Reshaping an antibody interface against the ALOX15 PLAT domain

The target was the PLAT domain of ALOX15, a polyunsaturated fatty acid lipoxygenase, from Pongo abelii. Its site consisted mostly of loops, and the binder was an antibody Fv.

Target sequence: GLYRIRVSTGASLYAGSNNQVQLWLVGQHGEAALGTRLWPARGKETELKVEVPEYLGPLLFVKLRKRHLLTDDAWFCNWISVQGPGAGDEVRFPCYRWVEGNGVLSLPEGTGR

Starting Fv: VH: QVQLQESGPGLVKPSETLSLTCTVSGFTGSKYYDHWVRQAPGKGLEWLGVIDGKGKPSYNTPFTSRLTISVDTSKNQFSLKLSSVTAADTAVYYCARVFPLKGQHWGQGTLVTVSS VL: EIVLTQSPDFQSVTPKEKVTITCRASQSVDGNLHWYQQKPDQSPKLLIKHANILNSGIPSRFSGSGSGTDFTLTINSLEAEDAATYYCQQTGTDLVTFGQGTKLEIK

Residues are numbered sequentially along each chain, and antibody residues are labeled VH or VL. All structures and outcomes here were predicted by computer, and binding was never measured.

In the starting model, target Tyr14 lay against VH Tyr33, VH Val98, VH Pro100 and VL Thr91 and hydrogen bonded to VH His35. Target Leu13 and Trp98 offered further packing surfaces, while target Arg42, Asp73 and Glu100 formed salt bridges with the Fv. Each mutant was compared with the parent sequence, meaning the best design up to that point.

VH Y33W with VL G92S/D94Y was disfavored by the calculation. The replacements enlarged a ring that packed against target Tyr14 and removed the acid paired with target Arg42. Either could have hurt, but the mutant could not be placed reliably on the target, so its contacts were unknown.

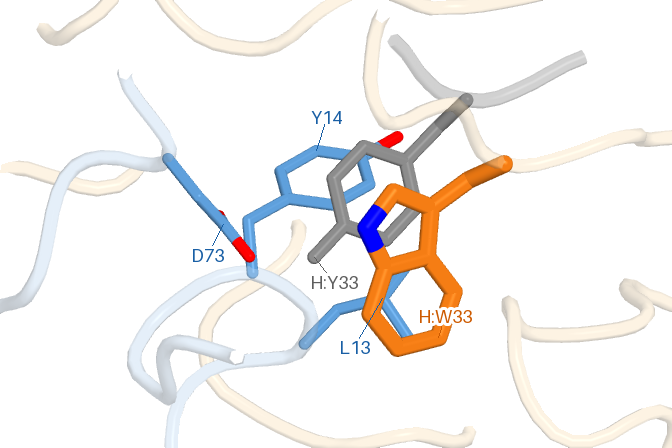
VH Y33W near target Leu13, Tyr14 and Asp73, with the old side chain gray, the new one orange and target residues blue. In every panel, a dashed line is a polar contact in that particular model; the discussion ignores those that don't recur across predictions.

VH G29E/L101M with VL G92A was computed to be about neutral and was not kept. VH Met101 retained leucine's contacts with target Trp98 and Glu100 and also reached Ala74. VH Glu29, however, only grazed target Thr71, whereas glycine had made a backbone hydrogen bond with target Asp72. Gains and losses may have canceled.

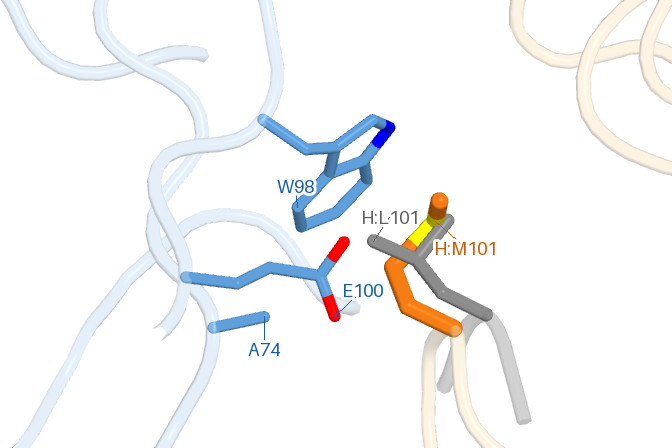
VH L101M beside target Ala74, Trp98 and Glu100.

VH G29T with VL G92V/D94W was a far poorer predicted binder, with no dependable placement. Two glycines close to the target gained branched side chains, and a bulky indole replaced the partner of target Arg42. Crowding and the lost charge pair were both plausible causes.

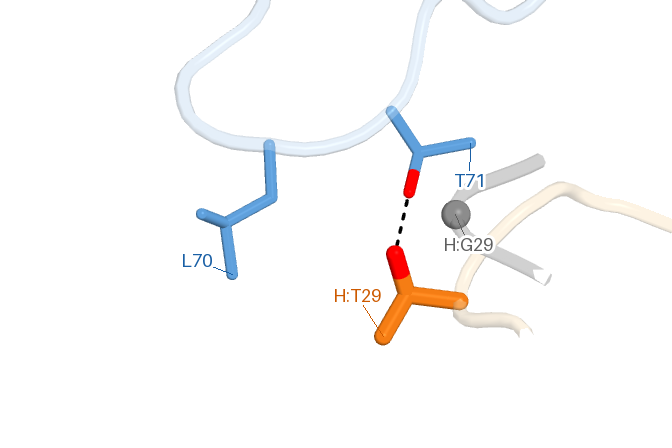
VH G29T near target Leu70 and Thr71, with the parent overlaid on the mutant's pose.

The calculation disfavored VH S30K/V50I with VL T93M. VH Val50 had packed against target Leu13, while VH Ser30 and VL Thr93 had skimmed the target loops. All three side chains grew, perhaps beyond the space available, but the modeled complex was too uncertain to show this.

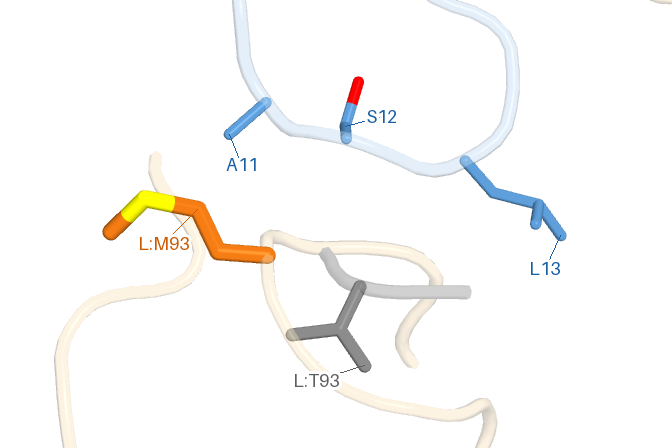
VL T93M beside target Ala11, Ser12 and Leu13.

VH K31N/Y33V was computed to be unfavorable. VH Asn31 made a hydrogen bond to target Asp73 where lysine had made a salt bridge. VH Val33 touched target Leu13 as well as Tyr14, but a small aliphatic group may have been a poor substitute for a broad ring. Touching more residues need not mean packing better.

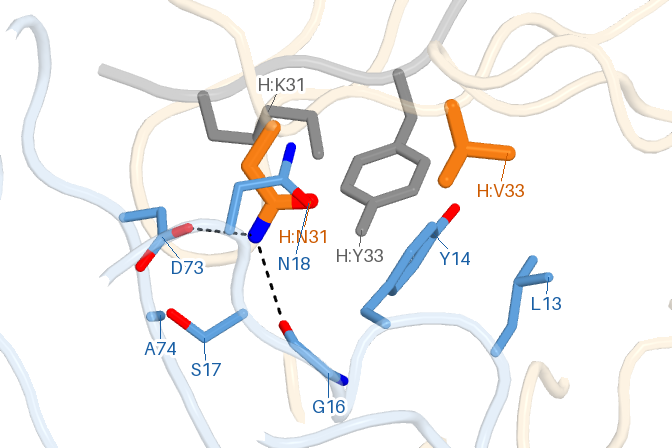
VH K31N/Y33V with target residues including Leu13, Tyr14, Gly16 and Asp73.

VH F99K/Q104D with VL N55D left the prediction essentially unchanged, and the parent sequence stayed. None of these positions contacted the target consistently, before or after. Elsewhere, VH Ser30 gained a hydrogen bond to target Thr71 while VH Lys31 lost its salt bridge, possibly an even trade.

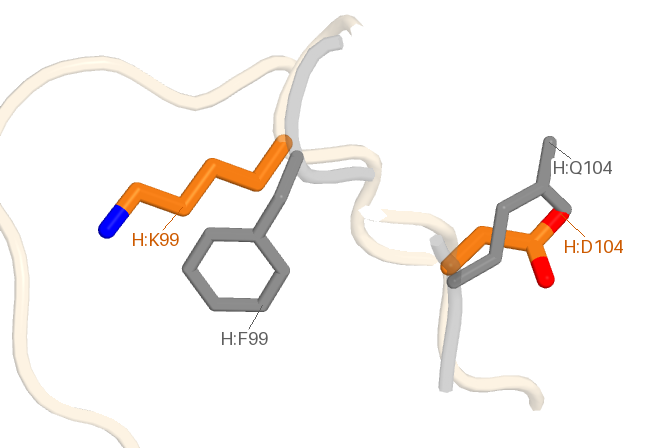
VH F99K/Q104D, with no target residue close enough to draw.

VH K31D/P100D with VL H50D was strongly disfavored, and no convincing complex emerged. The original residues had met target Asp73, Tyr14 and Trp98, respectively. Carboxylates are costly to strip of water, so placing them against two aromatic rings and another acid probably suited this surface badly.

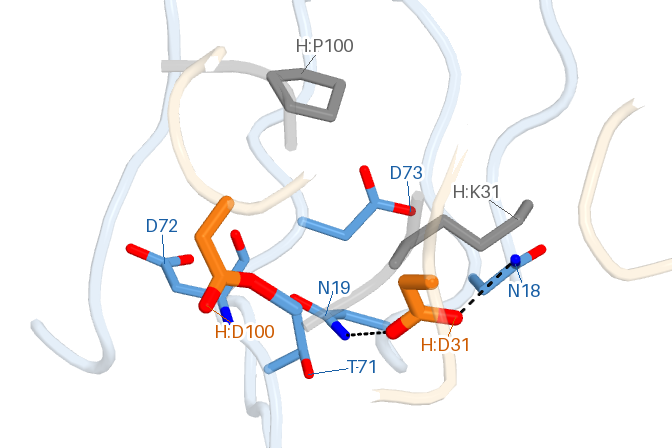
VH K31D/P100D near target Asn18, Thr71, Asp72 and Asp73, with the parent overlaid on the mutant's pose.

VH H35L with VL H50F/T91M was computed to be highly unfavorable. Leucine could not reproduce the hydrogen bond from VH His35 to target Tyr14, and methionine needed more room than VL Thr91 beside the same ring. The partner of target Trp98 changed too, and without a trustworthy structure these effects could not be separated.

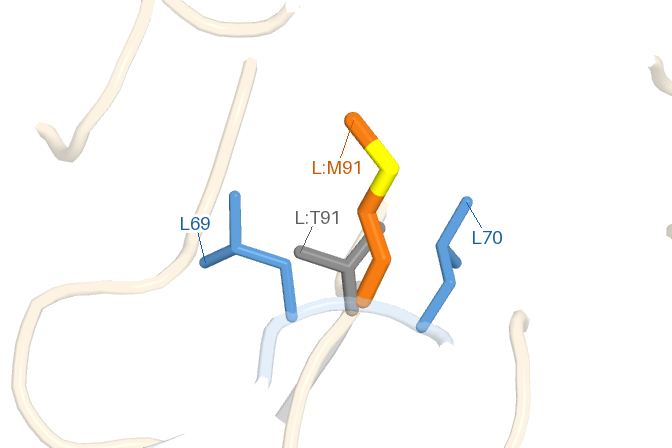
VL T91M near target Leu69 and Leu70, with the parent overlaid on the mutant's pose.

VH F99Y/L101M with VL D94T was a slightly better predicted binder and became the parent sequence. VL Thr94 gave up the salt bridge to target Arg42 but still packed against it and added target Leu13, a surface suited to threonine's methyl group. VH Met101 kept leucine's partners, and VH Tyr99 made no steady contact. The small gain could not be assigned to one replacement.

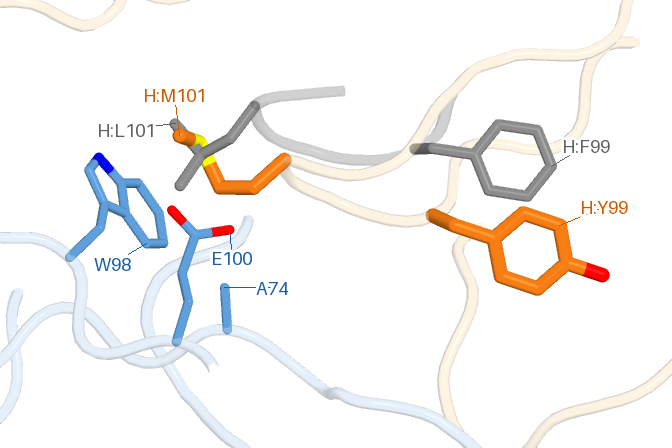
VH F99Y/L101M with target Ala74, Trp98 and Glu100.

VH M101L/Q104D with VL N32D was a poorer predicted binder than this new parent. The restored VH Leu101 still met target Trp98 and Glu100, and VL Asp32 hydrogen bonded to target Ser12, where asparagine had packed. VH Lys102 lost a salt bridge to target Asp72, so the added negative charge may have been unwelcome at a site bearing several acids.

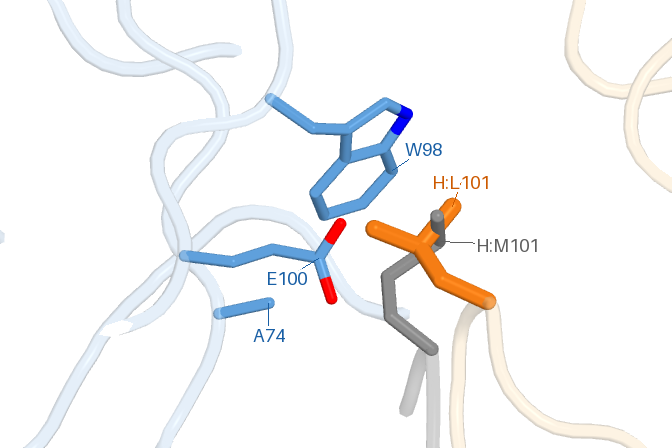
VH M101L beside target Ala74, Trp98 and Glu100.

The calculation strongly disfavored VH T28G/H35F and gave no reliable binding geometry. VH Thr28 had no consistent target contact, although glycine could have loosened its loop. Phenylalanine removed the hydrogen bond from VH His35 to target Tyr14, as leucine had earlier, suggesting that this polar contact mattered.

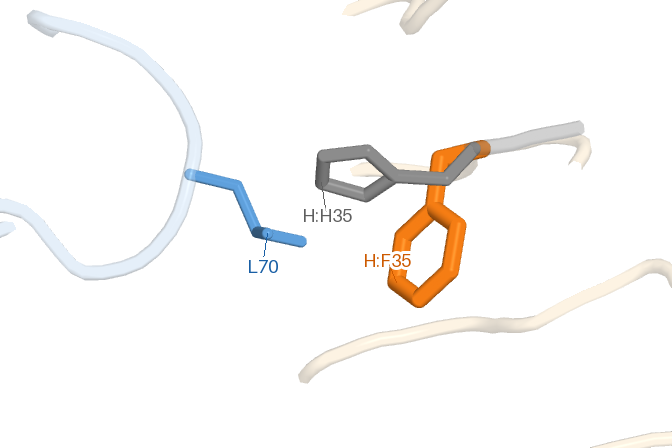
VH H35F near target Leu70, with the parent overlaid on the mutant's pose.

VH Y33M/K54H was a much poorer predicted binder, and its position on the target was uncertain. VH Lys54 had only brushed target Asn18, whereas VH Tyr33 had rested against target Tyr14. Exchanging that rigid ring for a flexible chain was the likelier cause.

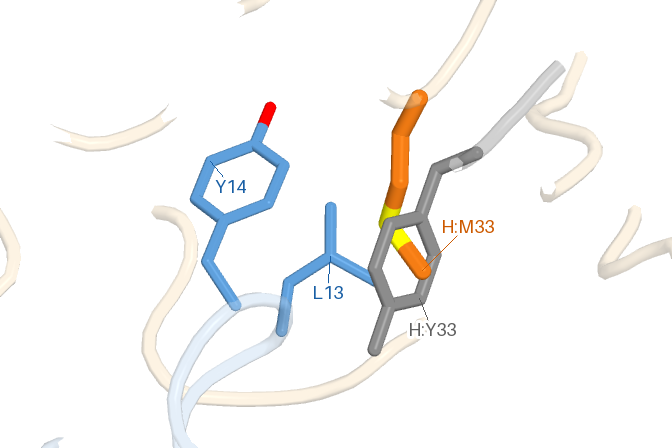
VH Y33M beside target Leu13 and Tyr14.

VH K31N/Y33W/V98W was computed to be very unfavorable. It removed the salt bridge to target Asp73 and put tryptophan at two positions that packed against target Tyr14. Overfilling the space around that ring seemed likely, though there was no credible complex to inspect.

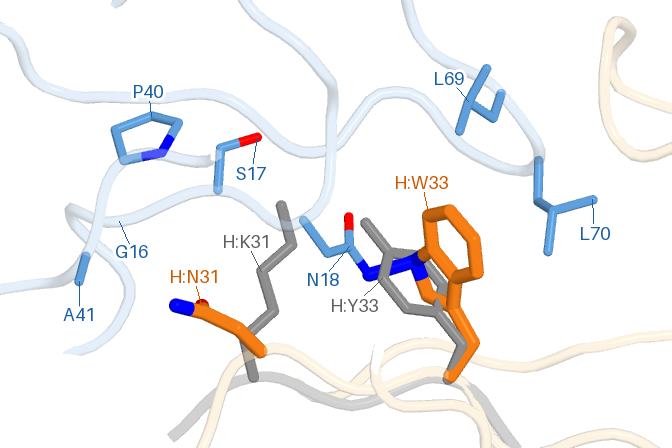
VH K31N/Y33W near target residues including Gly16, Asn18 and Leu70, with the parent overlaid on the mutant's pose.

VH K31E/M101V made little difference to the calculation and was not carried forward. VH Glu31 could not pair with target Asp73 as lysine had, but it hydrogen bonded to target Thr71 and the Asp72 backbone. VH Val101 left target Trp98 for Asp73 and Ala74, and VH Lys102 lost its salt bridges. The new contacts apparently compensated, so charge alone was a poor guide here.

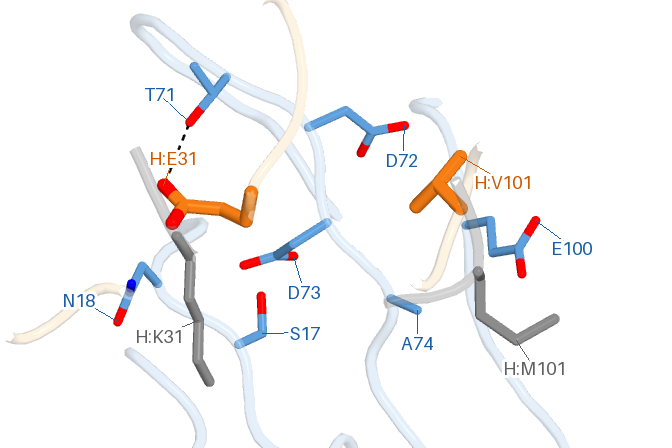
VH K31E/M101V with target residues including Thr71, Asp72, Asp73, Ala74 and Glu100.

VH Y33M/P100L/M101L was heavily disfavored, with no well-defined complex. Leucine at VH 101 had been accommodated in the starting design, which pointed toward the other replacements. Both exchanged a rigid neighbor of target Tyr14 for a flexible one, and losing proline may also have reshaped the loop.

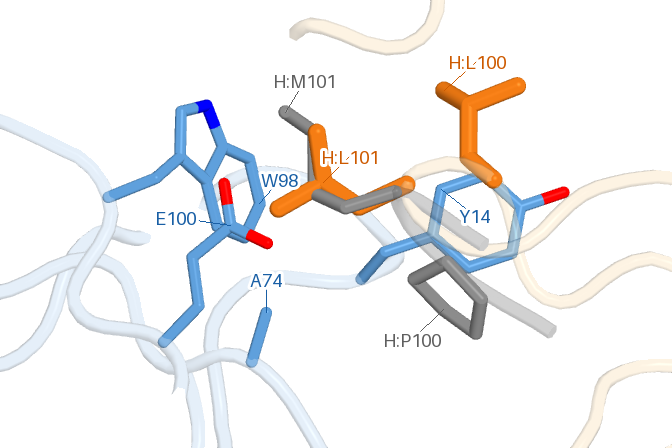
VH P100L/M101L with target Tyr14, Ala74, Trp98 and Glu100.

VH Y33F/D52E with VL G92A was favored by the calculation and became the parent sequence. VH Phe33 kept the ring, shed the hydroxyl and packed against target Leu13 as well as Tyr14. VH Glu52, one methylene longer than aspartate, reached target Arg42 to form a new salt bridge, and VH Lys56 no longer lay close to that like charge. VL Ala92 made only glancing contact. Better packing and charge pairing may both have contributed.

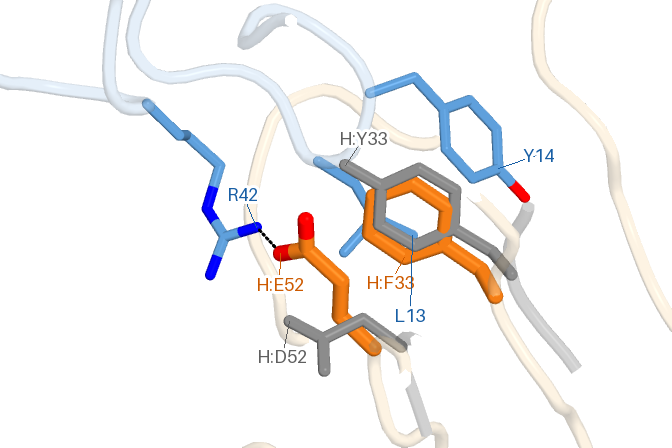
VH Y33F/D52E with target Leu13, Tyr14 and Arg42.

VH G29E/G103S was a better predicted binder and was adopted as the parent sequence. VH Glu29 hydrogen bonded to target Thr71, which glycine had scarcely reached. VH Ser103 had no steady contact itself, but VH Tyr99 now packed against target Thr71 and hydrogen bonded to the Asp72 backbone. VH G29E had earlier appeared in a neutral mutant, so any benefit from it probably depended on the surrounding residues.

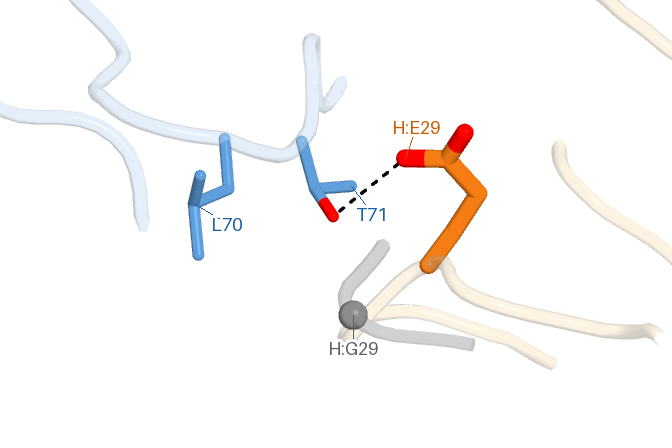
VH G29E near target Leu70 and Thr71, with the parent overlaid on the mutant's pose.

VH E29L with VL N55D was computed to be unfavorable. VH Leu29 packed against target Thr71 but could not replace glutamate's hydrogen bond, and VH Ser30 and VH Tyr99 also lost interactions with that threonine. VL 55 still had no steady target contact, making the disrupted polar network the more likely explanation.

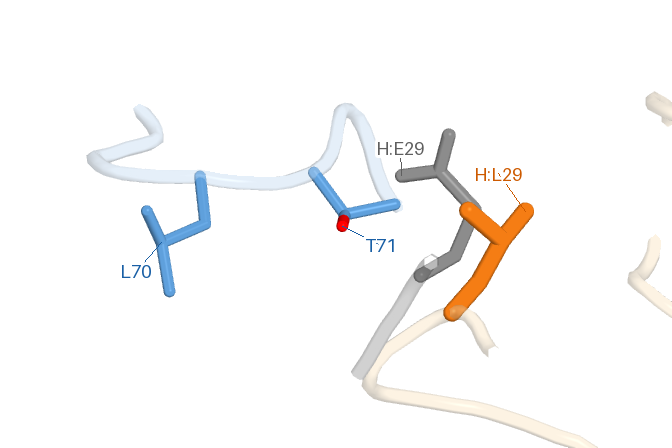
VH E29L beside target Leu70 and Thr71.

The best design overall therefore carried VH G29E/Y33F/D52E/F99Y/L101M/G103S and VL G92A/D94T. It was a far better predicted binder than the starting Fv, although its interface was modeled with only moderate confidence.

Final Fv: VH: QVQLQESGPGLVKPSETLSLTCTVSGFTESKYFDHWVRQAPGKGLEWLGVIEGKGKPSYNTPFTSRLTISVDTSKNQFSLKLSSVTAADTAVYYCARVYPMKSQHWGQGTLVTVSS VL: EIVLTQSPDFQSVTPKEKVTITCRASQSVDGNLHWYQQKPDQSPKLLIKHANILNSGIPSRFSGSGSGTDFTLTINSLEAEDAATYYCQQTATTLVTFGQGTKLEIK

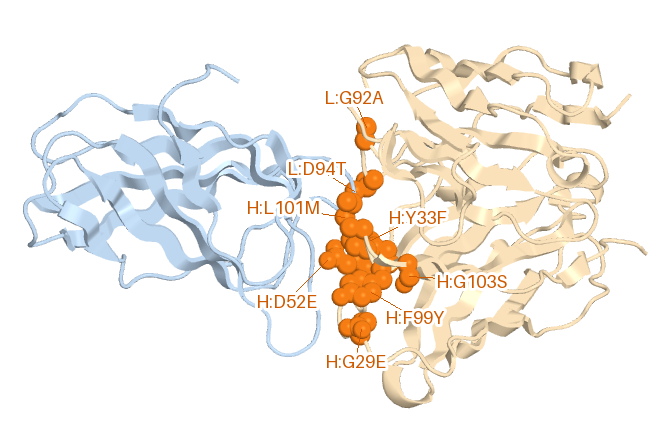
The whole final complex, with the target pale blue, the binder pale orange and side chains that differ from the start as orange spheres.

Because the replacements were tested in groups, the preferences of individual positions remain inferences. Above all, the predictions favored a close fit around target Leu13 and Tyr14. This came from a single aromatic ring at VH 33, phenylalanine in the best design, together with hydrogen-bonding VH His35 and compact VH Val98, VH Pro100, VL Thr91 and VL Thr94. VH Met101 and VL His50 covered target Trp98.

Around that core, the predictions favored polar side chains able to reach their partners: VH Glu52 for target Arg42, and VH Glu29, Ser30 and Tyr99 for target Thr71 and Asp72. VH Lys31 and Lys102 paired with the target's acids, though those salt bridges appeared exchangeable for other contacts. The predictions argued against replacing VH His35 or Pro100, putting tryptophan or a nonaromatic residue at VH 33, adding large side chains at VH 98 or VL 91 to 94, and trading the hydrogen bonds to target Thr71 for hydrophobic contact alone.